The target was ribose 5-phosphate isomerase B, an enzyme that interconverts ribose 5-phosphate and ribulose 5-phosphate. The site comprised two helical surfaces and their neighbouring loops, including the N-terminal segment.

Target sequence: MNNNAIAIASDHGAFDLKEKLKERLKKLGYETVDMGTHSAESVDYPDFAIKVAKAVGDKTYQRGILLCGTGIGMSIAANKISGVRAAIVYDNYTAKMSRMHNNCNILVLGGRTTGEETAYDILETWLNTPYEGGRHDKRINKISELDSSRINSSASEENPKGPGSKTAGEDSK

Starting minibinder, 66 residues: QFKYKPESDSVEDMMGYLNKALNALGVSGEAFQITNAEFYSKAKKMPKKDRKKLGKELDDIVKKYQ

In silico complex, binder last:
């Protein structure tokens, strides 16, 4: 509906930080769509990473935020979804670079490794730093083509043909 | 009774007013993001008195179109 809204999710270990970031986002003029978790009860983080990643990957929302203990697992899971560029950010410099150079569309924070005030600074920097475009597009396009390559390699049952097979060779010439 | 305080002129507060104004005007998607980022860059270089004035103008836009 409102693709300016920020999709956000956390596991239970980063639940409190997620709630604080939602409050900060509201002050910055953003609506949030909280995709879970909704309490401190133990949960499986990939479920929430995938919900946010799908919504960002299909452009229902322009950007999302994921939080867990270190952010590592969330980042790995989210990056399996086509169109997602998730990055663990741990200071203002990595927040800035993730936007300027990598067109990061999902901010990933480690709740155990990131202090509250640092997270606020990261959030502001990340939200307000533009992608530079230009020569960075070539690198981003190479990454994006991996998504297309997976799709174009056909259904899983056909993938065993290997490189240079007659069928694949004709398409790949 | 607690109301907008124009002397709150931080870049953070200005970006809040801008984003609310952009939403009220129906600006969305990439246009929202680009406008937001360009404005932030300029707001950081802007003297505080100019930020106060612009923040008030943005707040007026939000009120008009809500």
């Amino acid at each position: 509906m409102n693709n300016n809204a920020i999709a956000i999710a956390s596991d239970h270990g980063a639940f409190d930080l997620k709630e604080k970031l939602k409050e900060r986002l509201k002050k910055l003029g953003y609506e949030t769509v909280d995709m879970g978790t909704h309490s401190a009860e133990s949960v499986d983080y990939p479920d929430f990473a995938i919900k946010v990643a799908k919504a960002v990957g299909d452009k229902t929302y322009q950007r999302g935020i994921l939080l867990c203990g270190t952010g590592i697992g969330m980042s790995i899971a989210a990056n399996k979804i086509s169109g997602v560029r998730a990055a663990i950010v741990y200071d203002n410099y990595t927040a800035k670079m993730s936007r300027m150079h990598n067109n990061c569309n999902i901010l990933v924070l480690g709740g155990r490794t990131t202090g509250e005030e640092t997270a606020y600074d990261i959030l502001e920097t990340w939200l307000n730093t533009p992608y530079e475009g230009g020569r960075h597009d070539k690198r981003i396009n190479k990454i994006s083509e991996l998504d297309s390559s997976r799709i174009n390699s056909s259904a899983s049952e056909e993938n065993p043909k290997g490189p240079g097979s007659k069928t694949a060779g004709e398409d790949s010439k | 009774q607690f109301k907008y305080k124009p002397e709150s002129d931080s870049v953070e507060d200005m970006m809040g007013y801008l984003n609310k104004a952009l939403n009220a005007l129906g600006v969305s998607g990439e246009a929202f993001q680009i406008t937001n980022a360009e404005f932030y860059s300029k707001a950081k270089k802007m003297p505080k008195k100019d930020r106060k004035k612009l923040g008030k103008e943005l707040d007026d836009i939000v009120k008009k179109y809500q």

Every structure and effect reported here came from a computed prediction of the complex, not from measurement.

Initially, the binder's first helix faced target Arg24 and the stretch from Leu28 to Tyr30, the following loop met target Asn4, and the second helix reached target Arg63, Arg99 and the region from Glu124 to Pro130. Each round made substitutions in the best design so far, the parent, and was compared with it.

Round 1 combined E12L in the first helix with Y40N in the second, and predicted binding was reduced. Binder Glu12 had formed a salt bridge with target Arg24, and binder Tyr40 a hydrogen bond with target Glu124. The variant could not be placed reliably, and neither substitution could be blamed alone.

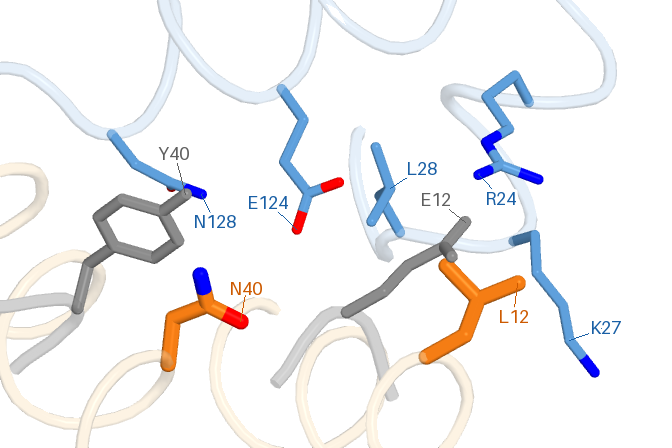
E12L and Y40N near target Arg24, Glu124 and Asn128, with old side chains gray, new ones orange and target residues blue. Dashes in these pictures mark polar contacts in a single prediction; a bond that most other predictions lack is treated as absent in the text.

In round 2, the loop substitutions E7S and M46V scored above the parent and were carried forward. Neither position engaged the target consistently, before or after. Binder Asn36 gained a hydrogen bond to target Tyr30, but contacts at the substituted positions did not explain the improvement.

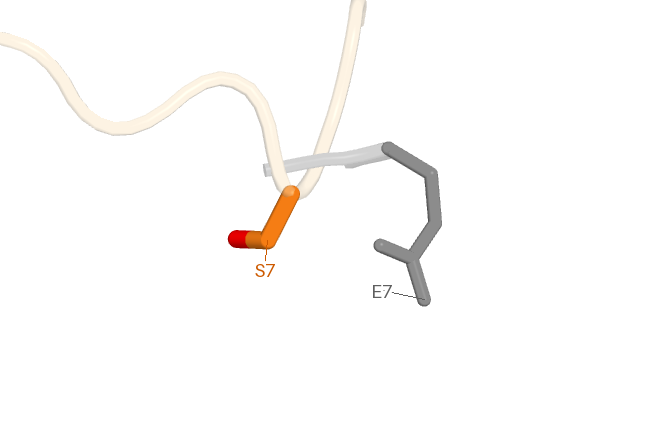
E7S, with no target residue close enough to be drawn.

With V27R, F32L and Q33H in round 3, computed binding went down sharply. In the parent, the loop backbone at Val27 bonded to target Asn4, while in the second helix Phe32 rested against target Asn4 and Tyr30, and Gln33 hydrogen-bonded to target Arg99. No dependable arrangement emerged for the variant.

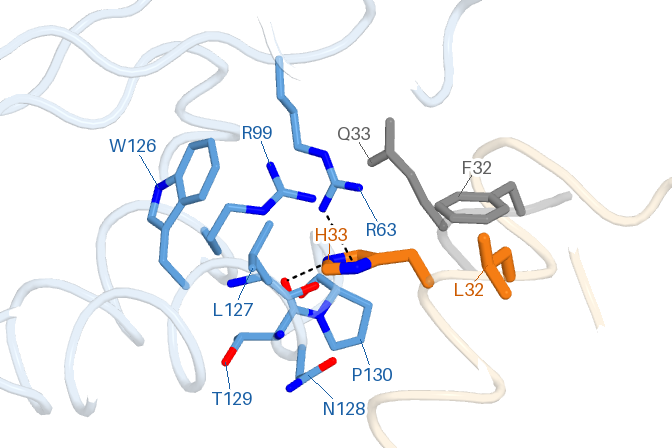
Q33H and F32L near target Arg63, Arg99 and Asn128.

Round 4 introduced A37S in the second helix, which was predicted to be helpful. Serine preserved alanine's contact with target Pro130 and added a hydrogen bond to the backbone of target Asn128. A hydroxyl probably suited this spot by supplying a polar partner with little extra bulk, and the substitution was retained.

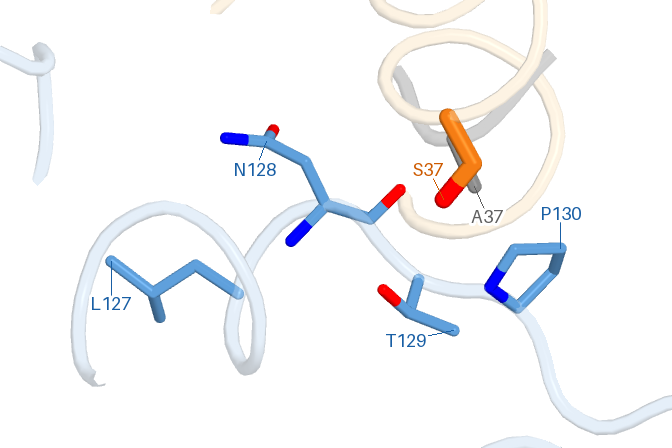
A37S beside target Asn128, Thr129 and Pro130.

P6D, a loop substitution in round 5, scored far below the parent. Neither residue made a lasting target contact, although binder Asn36 switched its hydrogen bond from target Tyr30 to Asn128. Losing proline's rigidity may have mattered, since the contacts offered little explanation for so large a drop.

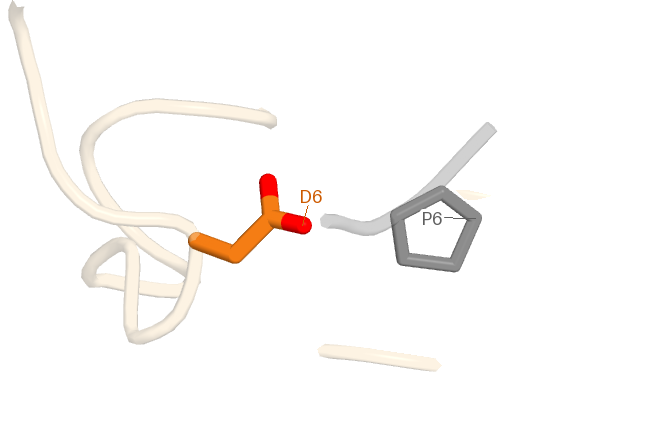
P6D, with the old binder laid onto the new pose and no target residue nearby.

Round 6 paired E12K with S37D and was expected to reduce affinity greatly. The variant's placement was uncertain. Lysine may have been repelled by target Arg24, the former salt-bridge partner, while aspartate could not donate a hydrogen bond to the backbone of target Asn128 as serine could.

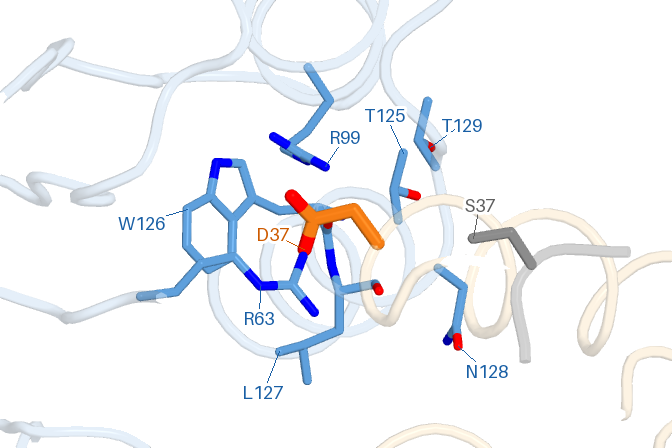
S37D laid onto the earlier design's pose, near target Arg63, Arg99 and Asn128.

Round 7 altered the first helix with E12Y, M15F and N19S, and predicted binding was much reduced. The new aromatic rings met target Lys27 and Leu28, respectively, but the salt bridge disappeared. Binder Ser19 bonded to the target backbone at Gly29 instead of Leu28 and no longer reached target Tyr30. Binder Asn23 and Asn36 also lost hydrogen bonds, suggesting a wider disturbance.

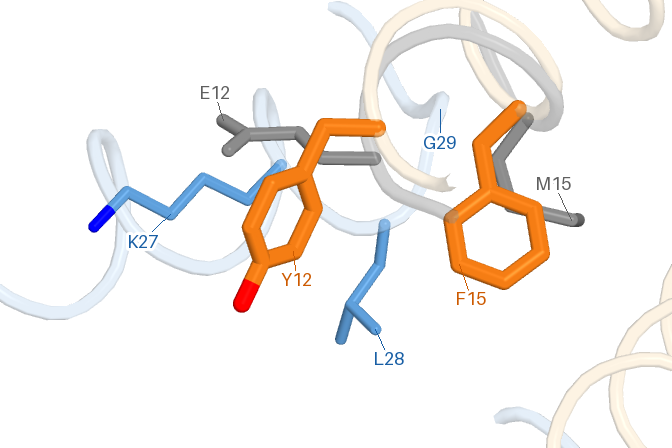
E12Y and M15F near target Lys27, Leu28 and Gly29, with the old binder laid onto the new pose.

In round 8, F32G alone sent computed binding steeply down. Removing the ring eliminated its packing against target Asn4 and Tyr30, and the binder loop lost both backbone hydrogen bonds to Asn4. New contacts with target Asn2 and Tyr30 elsewhere evidently did not compensate.

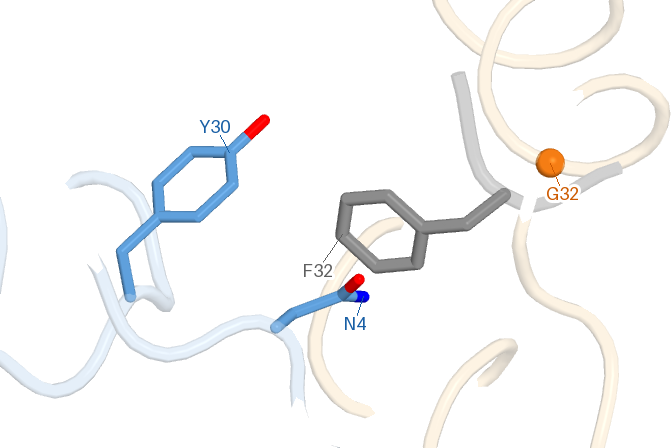
F32G beside target Asn4 and Tyr30.

Round 9 tested F32L, which also scored far below the parent. Leucine still touched target Asn4 but missed Tyr30, and binder Asn23 lost its bond to the backbone of target Gly29. Together with the glycine result, this suggested that the position needed the reach and flat face of the ring, beyond simple hydrophobicity.

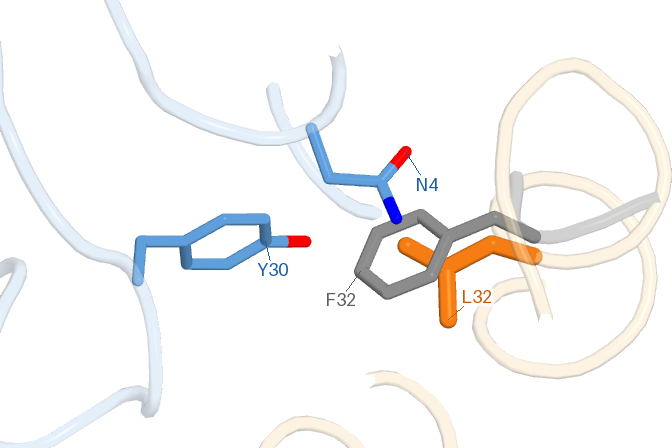
F32L beside target Asn4 and Tyr30.

The round 10 combination of E12G, F32L and S37Y was predicted to be very harmful, and it yielded no trustworthy complex. It removed the side chains that bonded to target Arg24 and Asn128, although F32L had already been sufficient for a large decline.

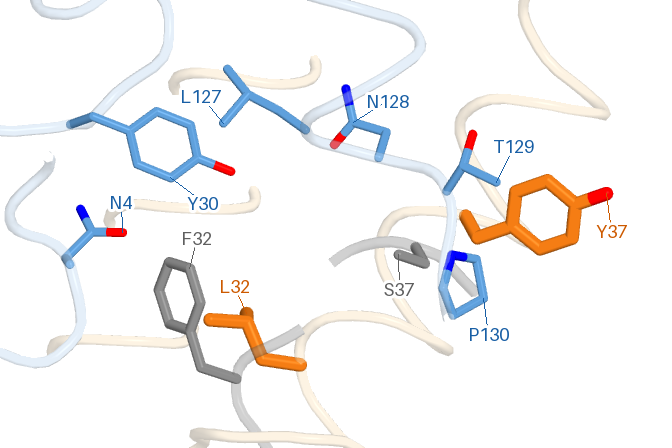
S37Y and F32L near target Asn4, Tyr30, Asn128 and Pro130.

Round 11 brought in N19D, N23E and S37K, and computed binding went far down. All three neutral side chains had hydrogen-bonded to the target backbone, at Leu28, Gly29 and Asn128. The new geometry was unresolved, but carboxylates would be poor replacements for amides donating to backbone carbonyls.

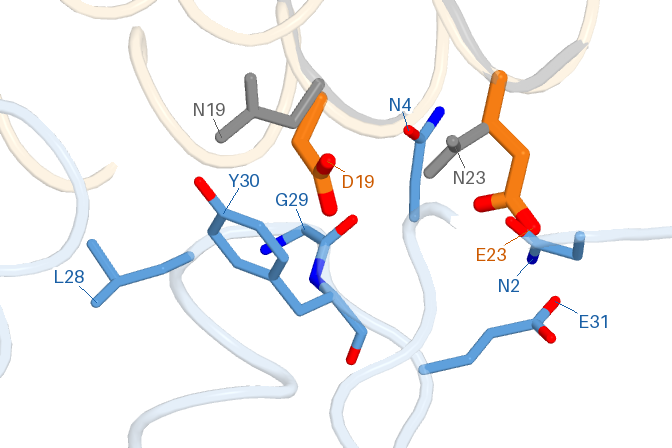
N19D and N23E laid onto the earlier design's pose, near target Asn4, Leu28 and Gly29.

N23K, N36R and Y40I, in round 12, were expected to reduce affinity substantially. The original residues had supplied hydrogen bonds to target Asn4, Gly29, Tyr30 and Glu124. Two long cations and a nonpolar isoleucine probably could not reproduce these, though the variant was not positioned well enough to tell.

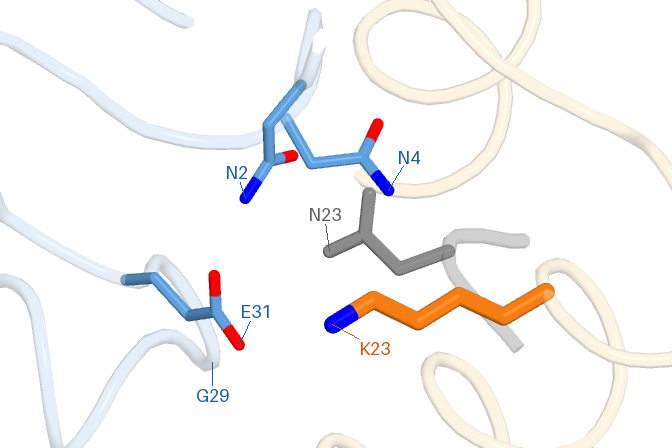
N23K near target Asn2, Asn4 and Gly29.

In round 13, M15L, N36H and S37Y left predicted binding markedly reduced. Binder Leu15 settled against target Leu28, while binder His36 and Tyr37 touched target Tyr30 and Asn128, respectively, without the former hydrogen bonds. Several first-helix contacts also vanished, so the bulkier residues may have displaced the binder.

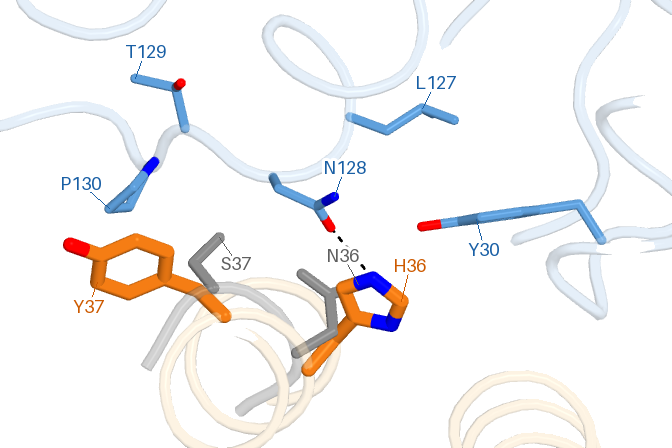
N36H and S37Y near target Tyr30, Asn128 and Pro130.

Round 14 joined N19T with Q33E and scored well below the parent, with no clear binding arrangement. Shorter, branched threonine may have missed the backbone of target Leu28. Glutamate might seem suited to target Arg63 and Arg99, which glutamine had contacted, but its own effect was not isolated.

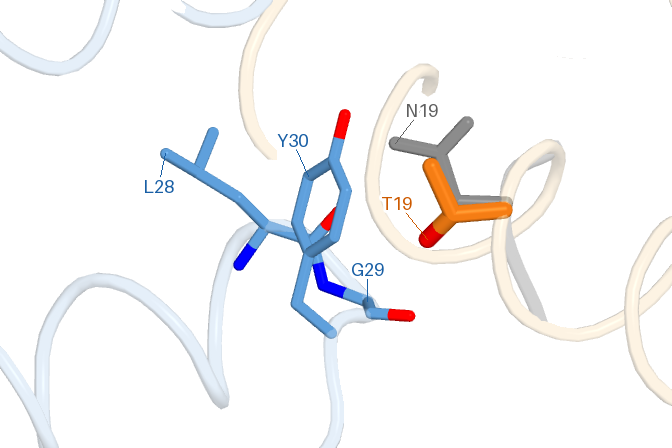
N19T laid onto the earlier design's pose, beside target Leu28, Gly29 and Tyr30.

Round 15 introduced K5Q, E12I and E30D, and predicted binding was improved. Binder Ile12 exchanged the salt bridge for packing against target Lys27, Leu28 and Glu124, whereas binder positions 5 and 30 remained without persistent contacts. Isoleucine plausibly fitted the aliphatic parts of those side chains and removed a negative charge near target Glu124. Its contribution was not tested separately, and all three substitutions passed into the parent.

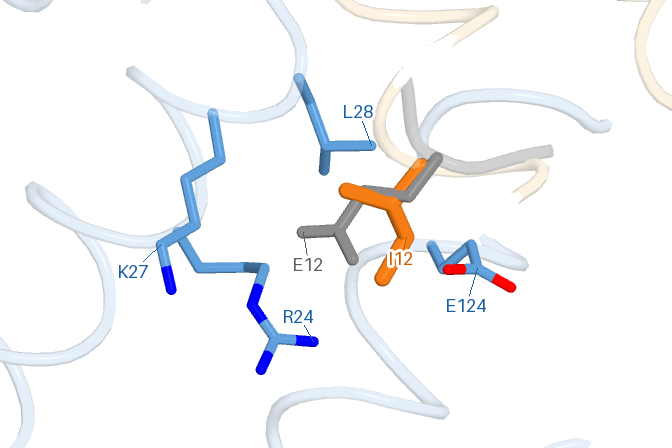
E12I among target Arg24, Lys27, Leu28 and Glu124.

With N23D, V27M and G29A in round 16, computed binding went down heavily. All three binder positions lost their hydrogen bonds to target Asn4. Binder Asp23 turned to target Asn2, Met27 only grazed target Asn4, and Ala29 met target Gln62. The loop may have depended on a backbone conformation that favors glycine.

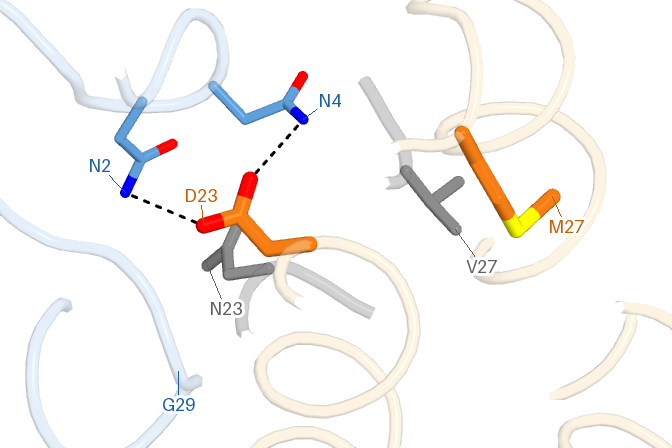
N23D and V27M near target Asn2, Asn4 and Gly29.

I12P, in round 17, was predicted to be harmful. Proline, which tends to disturb helices, only brushed the three target residues that isoleucine had covered. Binder Asp13 gained a salt bridge with target Lys27, but binder Gln33 and Ser37 lost their hydrogen bonds, suggesting that the effect spread to the second helix.

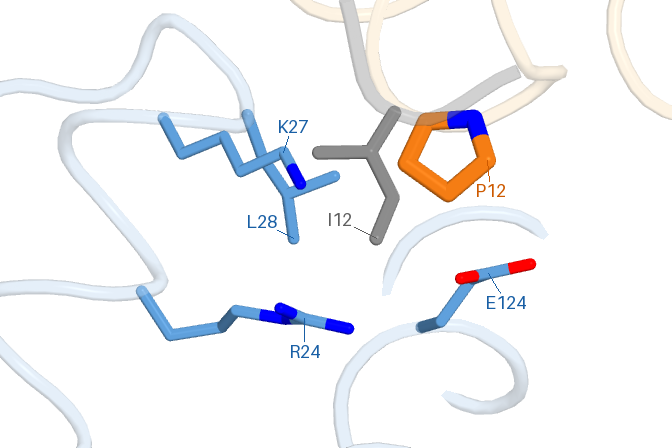
I12P among target Arg24, Lys27, Leu28 and Glu124.

Round 18 combined M15L, G16S and F32I, and scored far below the parent without a credible docked structure. Binder Met15 and Gly16 had made only glancing contacts around target Leu28. Serine may have crowded that approach, and losing the Phe32 ring had been costly before.

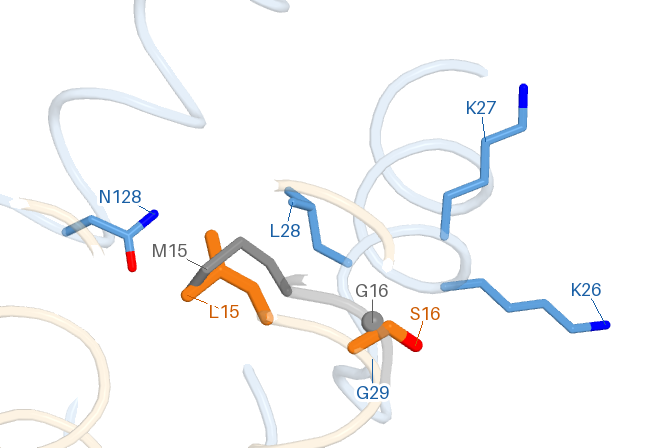
G16S and M15L near target Lys27, Leu28 and Gly29.

In round 19, N19K, N23S and F32R were expected to reduce affinity severely. Two amides and an aromatic ring that had engaged target Asn4 and Leu28 through Tyr30 were replaced together. The variant's position was indeterminate, but long, charged side chains probably suited this neutral patch poorly.

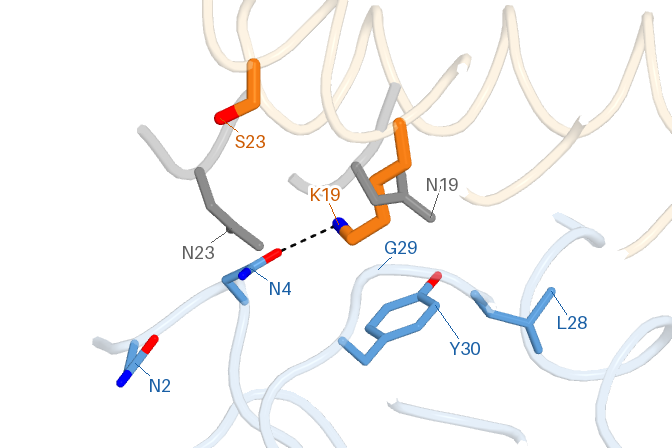
N19K and N23S near target Asn4, Leu28, Gly29 and Tyr30.

The best design was that of round 15, which carried K5Q, E7S, E12I, E30D, A37S and M46V. It scored far above the starting binder, and its interface was predicted with confidence.

Final sequence: QFKYQPSSDSVIDMMGYLNKALNALGVSGDAFQITNSEFYSKAKKVPKKDRKKLGKELDDIVKKYQ

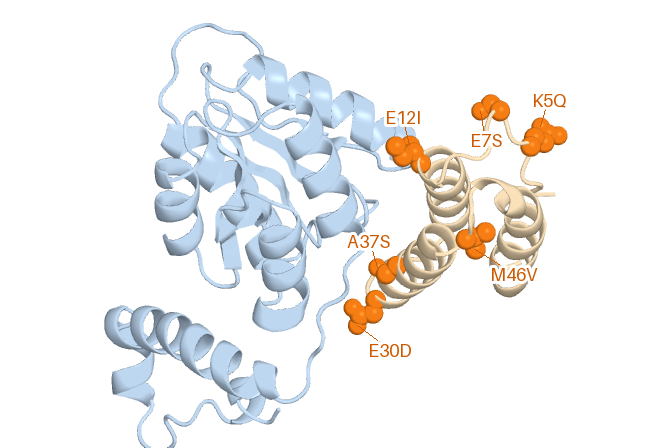
The final complex, with the target pale blue, the binder pale orange and side chains that differ from the start as orange spheres.

Overall, the predictions favored an aromatic ring at binder position 32, lying against target Asn4 and Tyr30, surrounded by neutral hydrogen-bonding groups. Binder Asn19 and Asn23 engaged the target backbone at Leu28 and Gly29, and the binder backbone at Val27 and Gly29 held target Asn4. Binder Gln33, Asn36 and Tyr40 bonded to target Arg99, Tyr30 and Glu124, respectively, although these polar contacts were probed only in combined substitutions. A small hydroxyl was favored at binder position 37, beside target Asn128, and, less certainly, a branched hydrophobic residue at position 12. The predictions argued against shrinking binder Phe32, placing proline at position 12, replacing Pro6 with aspartate, and exchanging the compact polar residues for charged or bulky ones.